# Design review: an antibody Fv against a putative quinol monooxygenase

The target is a putative quinol monooxygenase from Actinomycetes.

Target sequence: MSYVVRATWTSTADSVDVIGEVLRELAPLSRQEPGNELYVVHQEPNQPLVFHLFEVYTDEEAYRAHGESDHFQRLAVEKAIPILKSREREFHLTLDF

Starting Fv, with heavy (HC) and light (LC) chains each numbered sequentially: VH: EVQLVESGGGLVQPGGSLRLSCAASGFTNGDVYMDWVRQAPGKGLEWVADVHVLKLEPIYNQRFKGRFTLSVDRSKNTLYLQMNSLRAEDTAVYYCARGDPFTDILAYWGQGTLVTVSS VL: DIQMTQSPSSLSASVGDRVTITCKASQDIRSYLAWYQQKPGKAPKLLIYSAALLQTGVPSRFSGSGSGTDFTLTISSLQPEDFATYYCQQKYDYPLTFGQGTKVEIK

Co-folded model of the target and the binder:
Amino acid sequence: MSYVVRATWTSTADSVDVIGEVLRELAPLSRQEPGNELYVVHQEPNQPLVFHLFEVYTDEEAYRAHGESDHFQRLAVEKAIPILKSREREFHLTLDF
Amino acid sequence: EVQLVESGGGLVQPGGSLRLSCAASGFTNGDVYMDWVRQAPGKGLEWVADVHVLKLEPIYNQRFKGRFTLSVDRSKNTLYLQMNSLRAEDTAVYYCARGDPFTDILAYWGQGTLVTVSS
Amino acid sequence: DIQMTQSPSSLSASVGDRVTITCKASQDIRSYLAWYQQKPGKAPKLLIYSAALLQTGVPSRFSGSGSGTDFTLTISSLQPEDFATYYCQQKYDYPLTFGQGTKVEIK
């Protein structure tokens, strides 16, 4: 059973380029974490200001380690979060199919 | 160890003002919301306001219609609630709460501070 | 505003009983629901987040279920320390709102 995080980062016209640059660096670093199983940044067609993040971690502790990582703190907490219009997260568990 | 400690409650007359403080200690992650939640004697919980500590853009329950102002002093790790034009129905225990940085759900609560509005 | 309605308002139960509390939202809140426990003179304590996920340190006898408008908190085998008032809260839209509470009393 894995821990699923579905995040939505909404930028503004003024912040979208910085948010994109942050995610371009953050995604590969997140995928290198021992507890990360998947990290996919994606967008709906015609919504260029809205970034969806589909993340899977081995457990909740692995997700917490992600948020405590140097790369998350430097890129997300220090750069992106203060200039995002909004950020939403949903938490699910995988089914063993 | 993490801790939230409210202070500044007390007895005040109708129409008066009071500033509540919530001192946070032991927290290492500032990617959180902090909230004020109140509870009138014998009643349920009522959300008052919150703010994301990094964005500093408070959102208020419109029921209090500009009478309450929320602010953060990050250098002191302290959340404030300025309450003006107090009424008898504002009598309550006021709780400070802090979100879990990973889930945004109010996982940490102070002990509360009692505000009594009475002649 | 999203109204949260809990049922029952109170109940009496014995140690070992299975207890079920429901919470109904006035509109679809997906899974943006938390459950809290509050004992007299104490602050609320988070039990469940995202409708069904157990907060760290909360005993496994607590469980949550539901999505959309209908949610349930279950205590599988009531313990003496579980006599308290329970609140649901939605975090789907502002203003954030709580249910009116359910008091669980010893029989």

All structures and binding effects described here were computed, not measured.

## Trial 1: HC D100->T and LC Y49->F

With HC D100->T and LC Y49->F, predicted binding went sharply downward. HC D100 had formed a salt bridge with target R64, while LC Y49 hydrogen-bonded to target Y3 and E60 and lay against F91. The variant could not be placed reliably. Losing the charge, the hydroxyl or both may have been responsible.

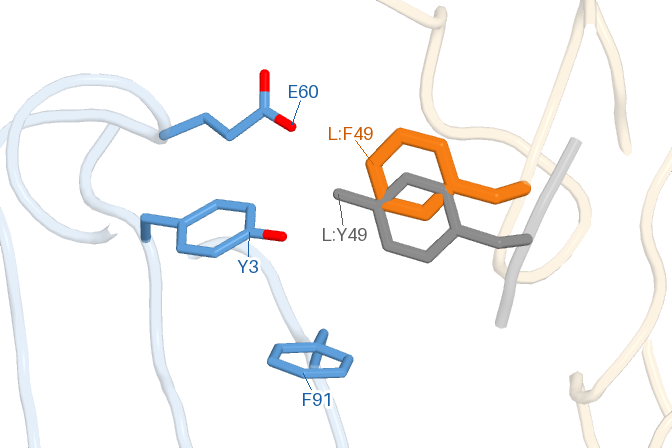
LC Y49->F near target Y3, E60 and F91, with the old side chain gray, the new one orange and target residues blue. These views use one predicted model apiece and draw its polar contacts as dashes; a bond that most other predictions lack is treated as absent in the text.

## Trial 2: LC S50->L and LC L53->Y

In the LC S50->L and L53->Y variant, the modelled hold on the target was far weaker, with no dependable binding mode. In CDR-L2, S50 had grazed target F91, and L53 had rested against target F91 and L93. Enlarging both may have crowded this hydrophobic patch.

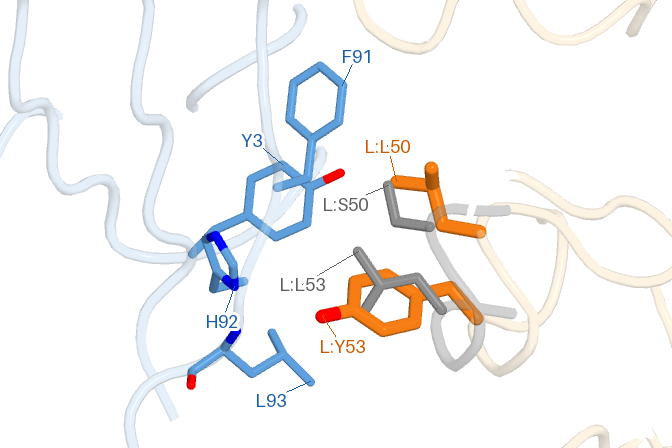
LC S50->L and L53->Y near target Y3, F91, H92 and L93.

## Trial 3: HC H52->F and HC G99->A

My read on HC H52->F with G99->A was a probable gain in predicted affinity, and this became the current lead. In CDR-H2, H52 had only brushed target I81, whereas phenylalanine settled against it, a sensible nonpolar pairing. HC 99 made no lasting contact either way, though alanine might stiffen CDR-H3. HC D31 traded its salt bridge with target R87 for contact with V77, and HC K55 gained contact with target P82.

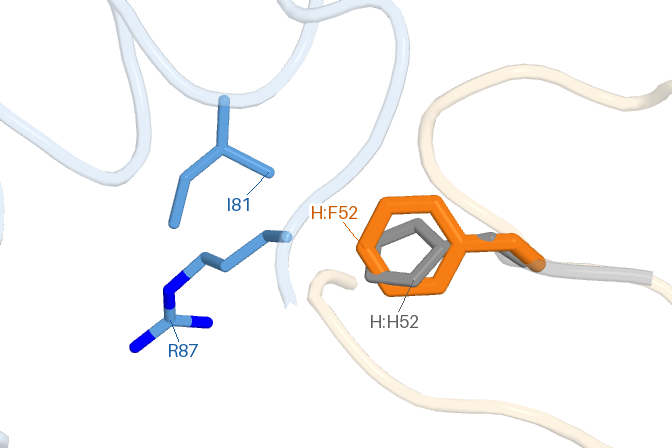
HC H52->F near target I81 and R87.

## Trial 4: HC N29->D and HC D104->G

Once HC N29->D and D104->G were introduced, the Fv became a weaker binder in the model. HC 29 lost its hydrogen bond to target Q73, and HC 104 went from a salt bridge with target R89 to a marginal touch. Either loss could have outweighed the returning bridge from HC D31 to target R87.

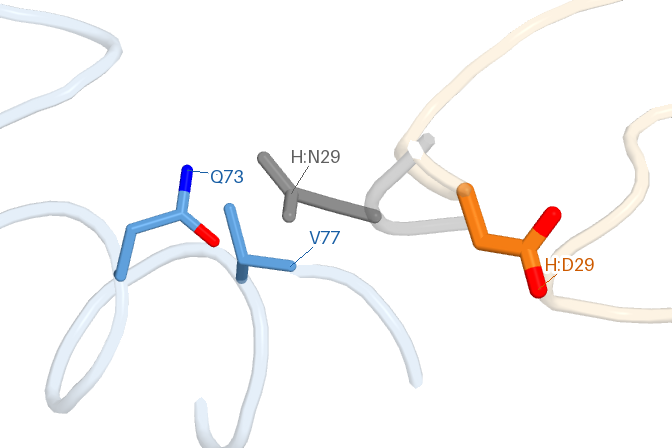
HC N29->D near target Q73 and V77.

## Trial 5: HC L54->F and LC R30->N

Giving the current lead HC L54->F and LC R30->N resulted in a large predicted loss of binding, and the complex became uncertain. HC L54 had sat against target I81, and LC R30 had paired with target E90. Asparagine cannot form that salt bridge, and phenylalanine may have fitted the leucine's space poorly.

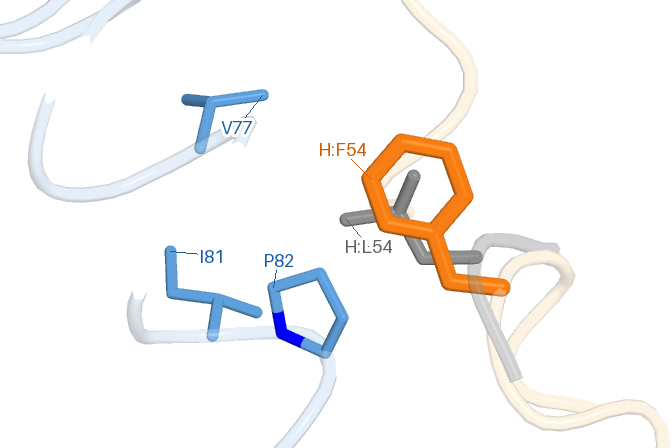
HC L54->F near target V77, I81 and P82.

## Trial 6: HC D31->F and HC L54->F

For HC D31->F with L54->F, expected binding fell steeply. HC F31 still lay against target V77, while HC 54 shifted from target I81 to P82. Both trials containing HC F54 had now fared badly, suggesting that leucine suited this spot better, although neither isolated it.

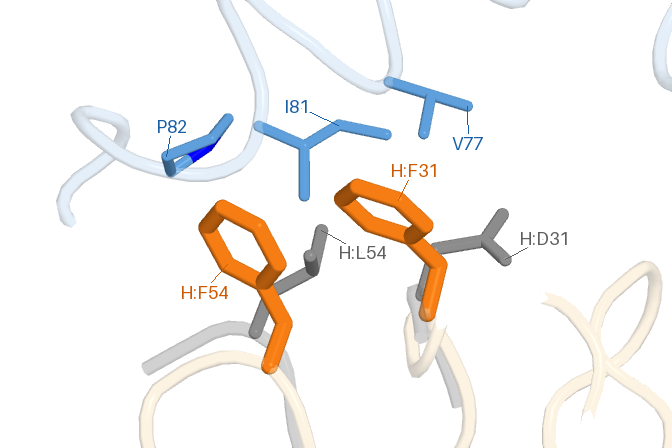
HC D31->F and L54->F near target V77, I81 and P82.

## Trial 7: HC T103->F and LC L53->Y

The HC T103->F and LC L53->Y variant had a much weaker predicted grip and no trustworthy placement. Both original residues had contacted target F91, with LC L53 also reaching L93. Aromatic rings may have been too bulky here, and LC Y53 was again a suspect.

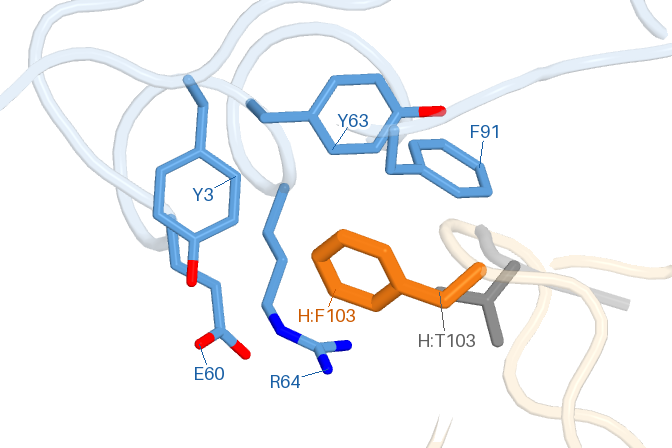
HC T103->F near target Y3, E60, Y63, R64 and F91.

## Trial 8: HC D104->Y and LC Y32->F

I read HC D104->Y with LC Y32->F as a large loss in computed affinity. HC Y104 leaned on target R89 and hydrogen-bonded to R87, replacing the salt bridge to R89. LC F32 stayed against target E90 but, lacking a hydroxyl, lost the hydrogen bond. The new contacts apparently did not compensate.

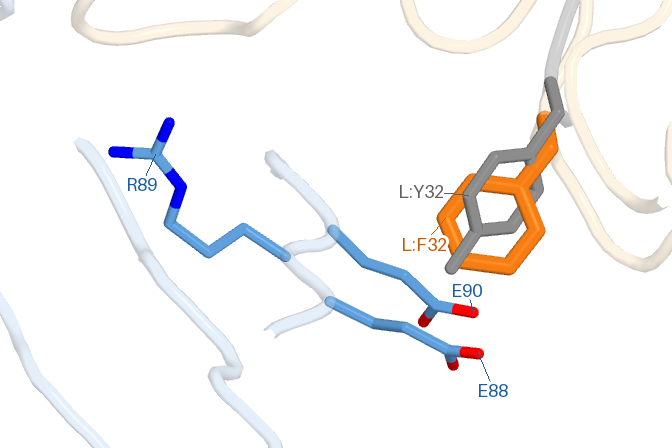
LC Y32->F near target E88, R89 and E90.

## Trial 9: HC N29->Q and HC D104->Q

With HC N29->Q and D104->Q in place, the Fv was predicted to bind far more weakly. The longer amide at HC 29 lost its hydrogen bond to target Q73, merely skimming G67, E68 and Q73. Neutral HC Q104 touched target R89 without pairing charges. Staying polar did not preserve either bond.

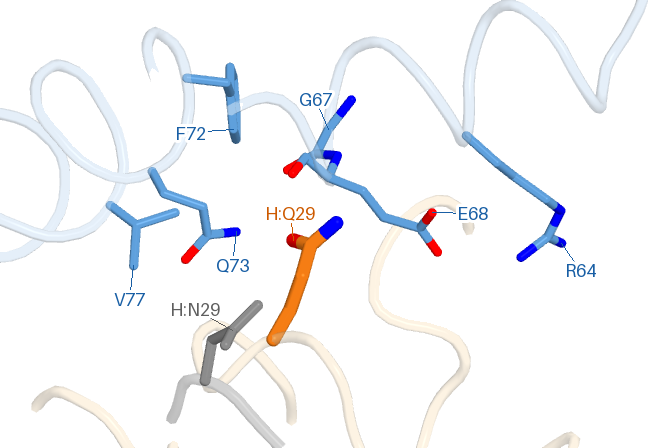
HC N29->Q near target R64, G67, E68, F72, Q73 and V77.

## Trial 10: HC D100->E and HC T103->V

Taking on HC D100->E and T103->V brought a large modelled loss of binding. Yet HC E100 kept the salt bridge to target R64 and added close contact, and HC V103 still met target F91. HC D31 regained target R87, and HC L54 reached target V77. These contacts did not explain the drop.

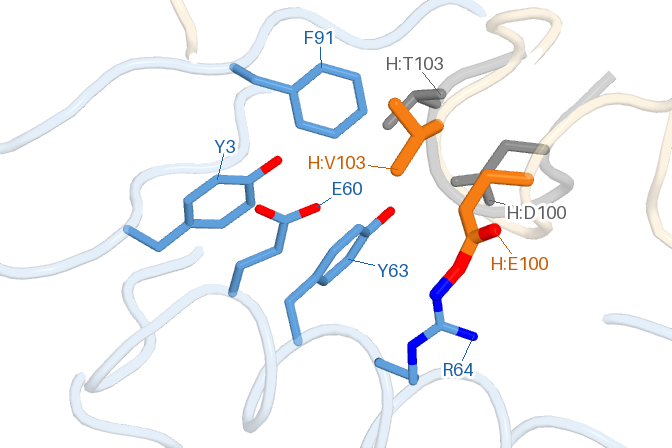
HC D100->E and T103->V near target Y3, E60, Y63, R64 and F91.

## Trial 11: HC F52->H and LC A51->G

Under HC F52->H and LC A51->G, predicted binding moved downward. The restored histidine again only grazed target I81, and LC 51 had no stable contact before or after. HC K55 left target P82 and hydrogen-bonded to the target K85 backbone, while HC D31 regained target R87. This supported phenylalanine at HC 52, though the glycine may also have mattered.

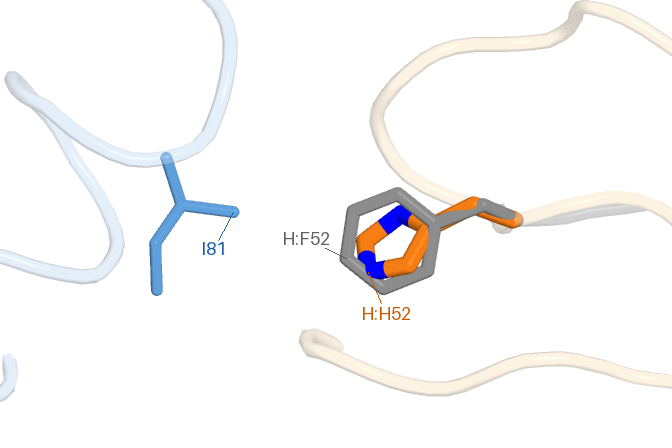
HC F52->H near target I81.

## Trial 12: HC F52->L and LC L53->G

In the HC F52->L and LC L53->G variant, the computed hold was far weaker, and its orientation was unresolved. Glycine removed the side chain that had covered target F91 and L93, while leucine replaced the ring against target I81. Lost hydrophobic contact was a plausible cause.

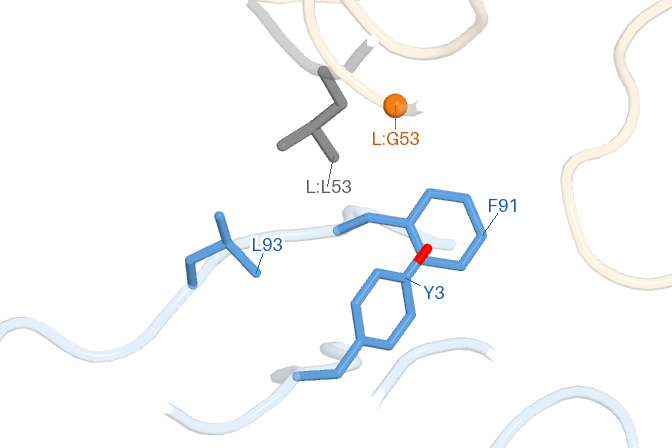
LC L53->G near target Y3, F91 and L93.

## Trial 13: HC P101->Q and LC Y32->H

My read on HC P101->Q with LC Y32->H was a likely rise in modelled affinity, making this the current lead. Like tyrosine, the smaller histidine lay against target E90 and hydrogen-bonded to it. HC 101 went from a backbone hydrogen bond with target R89 to light contact with Q73 and R89. HC D31 recovered its bridge to target R87. The contacts offered no clear explanation for the gain.

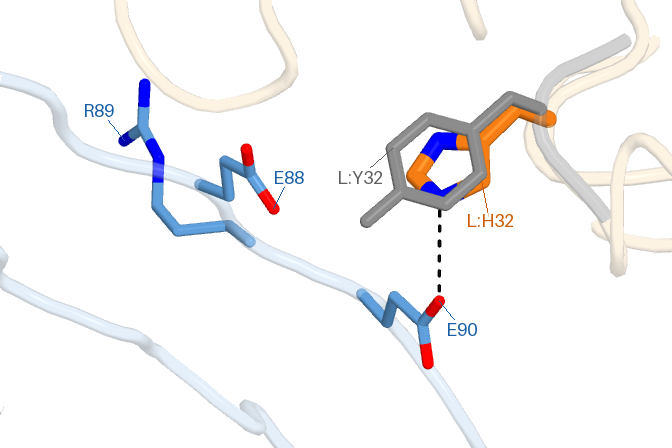
LC Y32->H near target E88, R89 and E90.

## Trial 14: HC L56->G and LC H32->Y

Once HC L56->G and LC H32->Y went in, the Fv became a weaker predicted binder. Tyrosine touched target E90 but this time made no hydrogen bond, and HC D31 lost its bridge to target R87. HC 56 had no persistent contact either way. Histidine may have been the better-placed donor, though glycine could also have loosened CDR-H2.

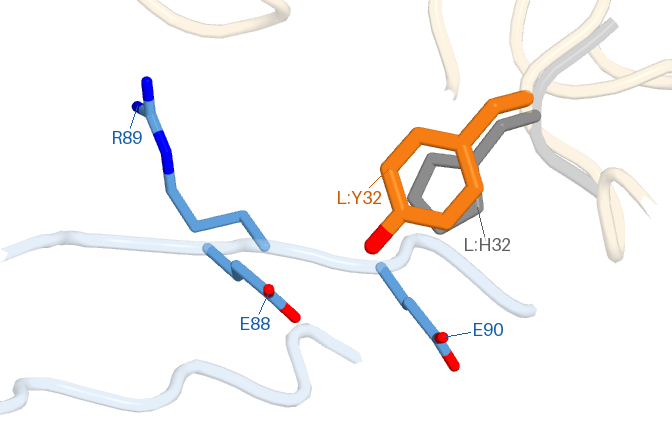
LC H32->Y near target E88, R89 and E90.

## Trial 15: HC P58->I and HC T103->I

Adopting HC P58->I and T103->I improved predicted binding and produced a new current lead. HC I103 kept threonine's contact with target F91, while HC 58 made no lasting contact. The gain came despite HC D104 losing its salt bridge with target R89. Isoleucine may fill the space beside target F91 better than threonine or valine without phenylalanine's bulk, but the mutations were not separated.

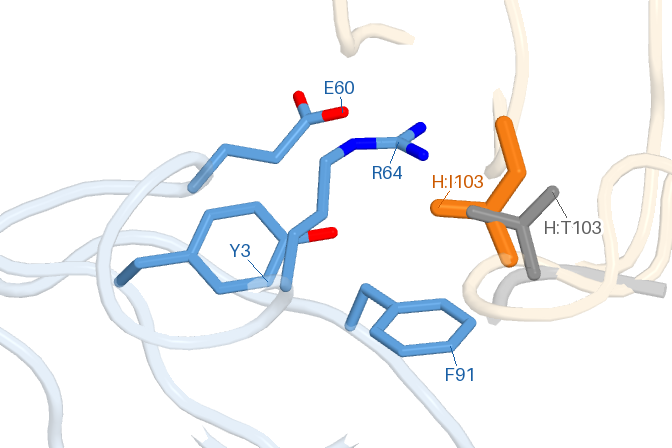
HC T103->I near target Y3, E60, R64 and F91.

## Trial 16: HC L54->E and HC F102->D

With HC L54->E and F102->D, expected binding dropped sharply, and no reliable complex emerged. HC L54 had covered target I81 and P82. HC F102 had nestled against target Y63, R64, G67 and E68, its backbone hydrogen-bonding to Y63 and R89. Acids probably suited neither site, since burying charge is costly and target E68 could repel aspartate.

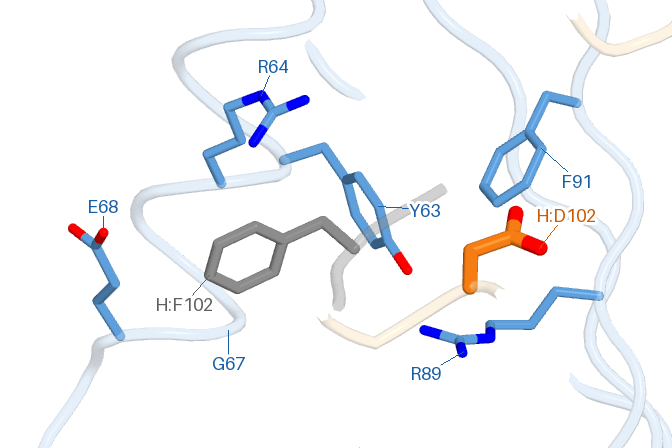
HC F102->D, laid onto the earlier design's pose, near target Y63, R64, G67, E68, R89 and F91.

## Trial 17: HC F102->I and LC H32->L

The HC F102->I and LC H32->L variant held the target less firmly in the model. HC I102 retained contact with target Y63, R64 and G67 and the backbone bond to R89, but lost E68 and the bond to Y63. LC L32 only brushed target R89 and E90, with no hydrogen bond. HC D104 regained its bridge to target R89, apparently too little compensation.

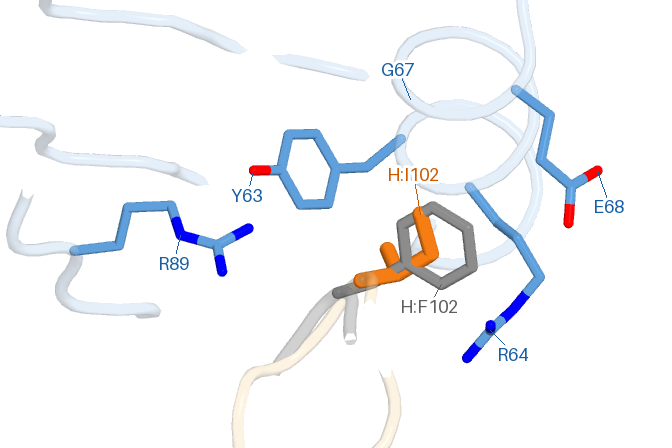
HC F102->I near target Y63, R64, G67, E68 and R89.

## The final design

The best design came from trial 15, carrying HC H52->F, P58->I, G99->A, P101->Q and T103->I, plus LC Y32->H. It was predicted to bind far better than the starting Fv, with a confidently modelled interface in which HC Q101 did make the backbone hydrogen bond to target R89.

Final sequence: VH: EVQLVESGGGLVQPGGSLRLSCAASGFTNGDVYMDWVRQAPGKGLEWVADVFVLKLEIIYNQRFKGRFTLSVDRSKNTLYLQMNSLRAEDTAVYYCARADQFIDILAYWGQGTLVTVSS VL: DIQMTQSPSSLSASVGDRVTITCKASQDIRSHLAWYQQKPGKAPKLLIYSAALLQTGVPSRFSGSGSGTDFTLTISSLQPEDFATYYCQQKYDYPLTFGQGTKVEIK

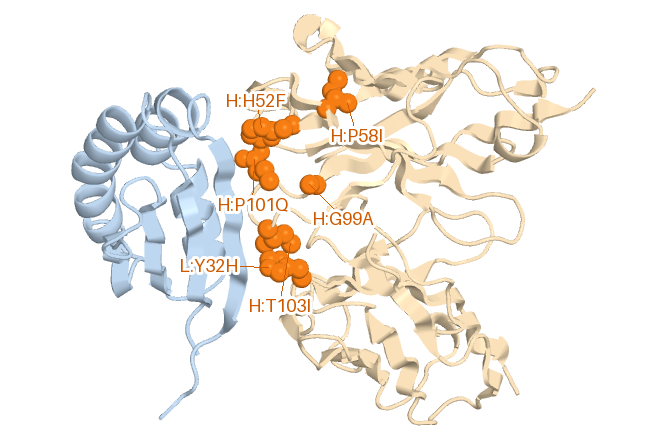
The whole final complex, with the target pale blue, the binder pale orange and side chains that differ from the start as orange spheres.

## What this target wants

Every trial paired mutations, so these preferences are inferences.

On the target's helices, the predictions favored an aromatic HC F102 against Y63, R64, G67 and E68, with HC D100 pairing with R64. The target's I81 and P82 suited nonpolar partners, HC F52 and L54, with HC K55 bonding to the target L84 backbone. The short amide of HC N29 suited target Q73.

On the strands, they favored medium aliphatic side chains, HC I103 and LC L53, against target F91, alongside LC Y49, whose hydroxyl could serve target Y3 and E60. Target E90 was best met by a positive charge at LC R30 and a hydrogen-bond donor at LC H32. Aspartates at HC 31 and 104 are reasonable to keep, although their bridges to target R87 and R89 came and went without tracking the outcome.

The predictions argued against aromatics at HC 31, 54 and 103 or LC 53, acids at HC 54 and 102, glycine at LC 53, and removing polar groups facing target R64, E60 and E90. Even conservative swaps appeared in large predicted losses, so side-chain length and shape deserve as much attention as chemical class.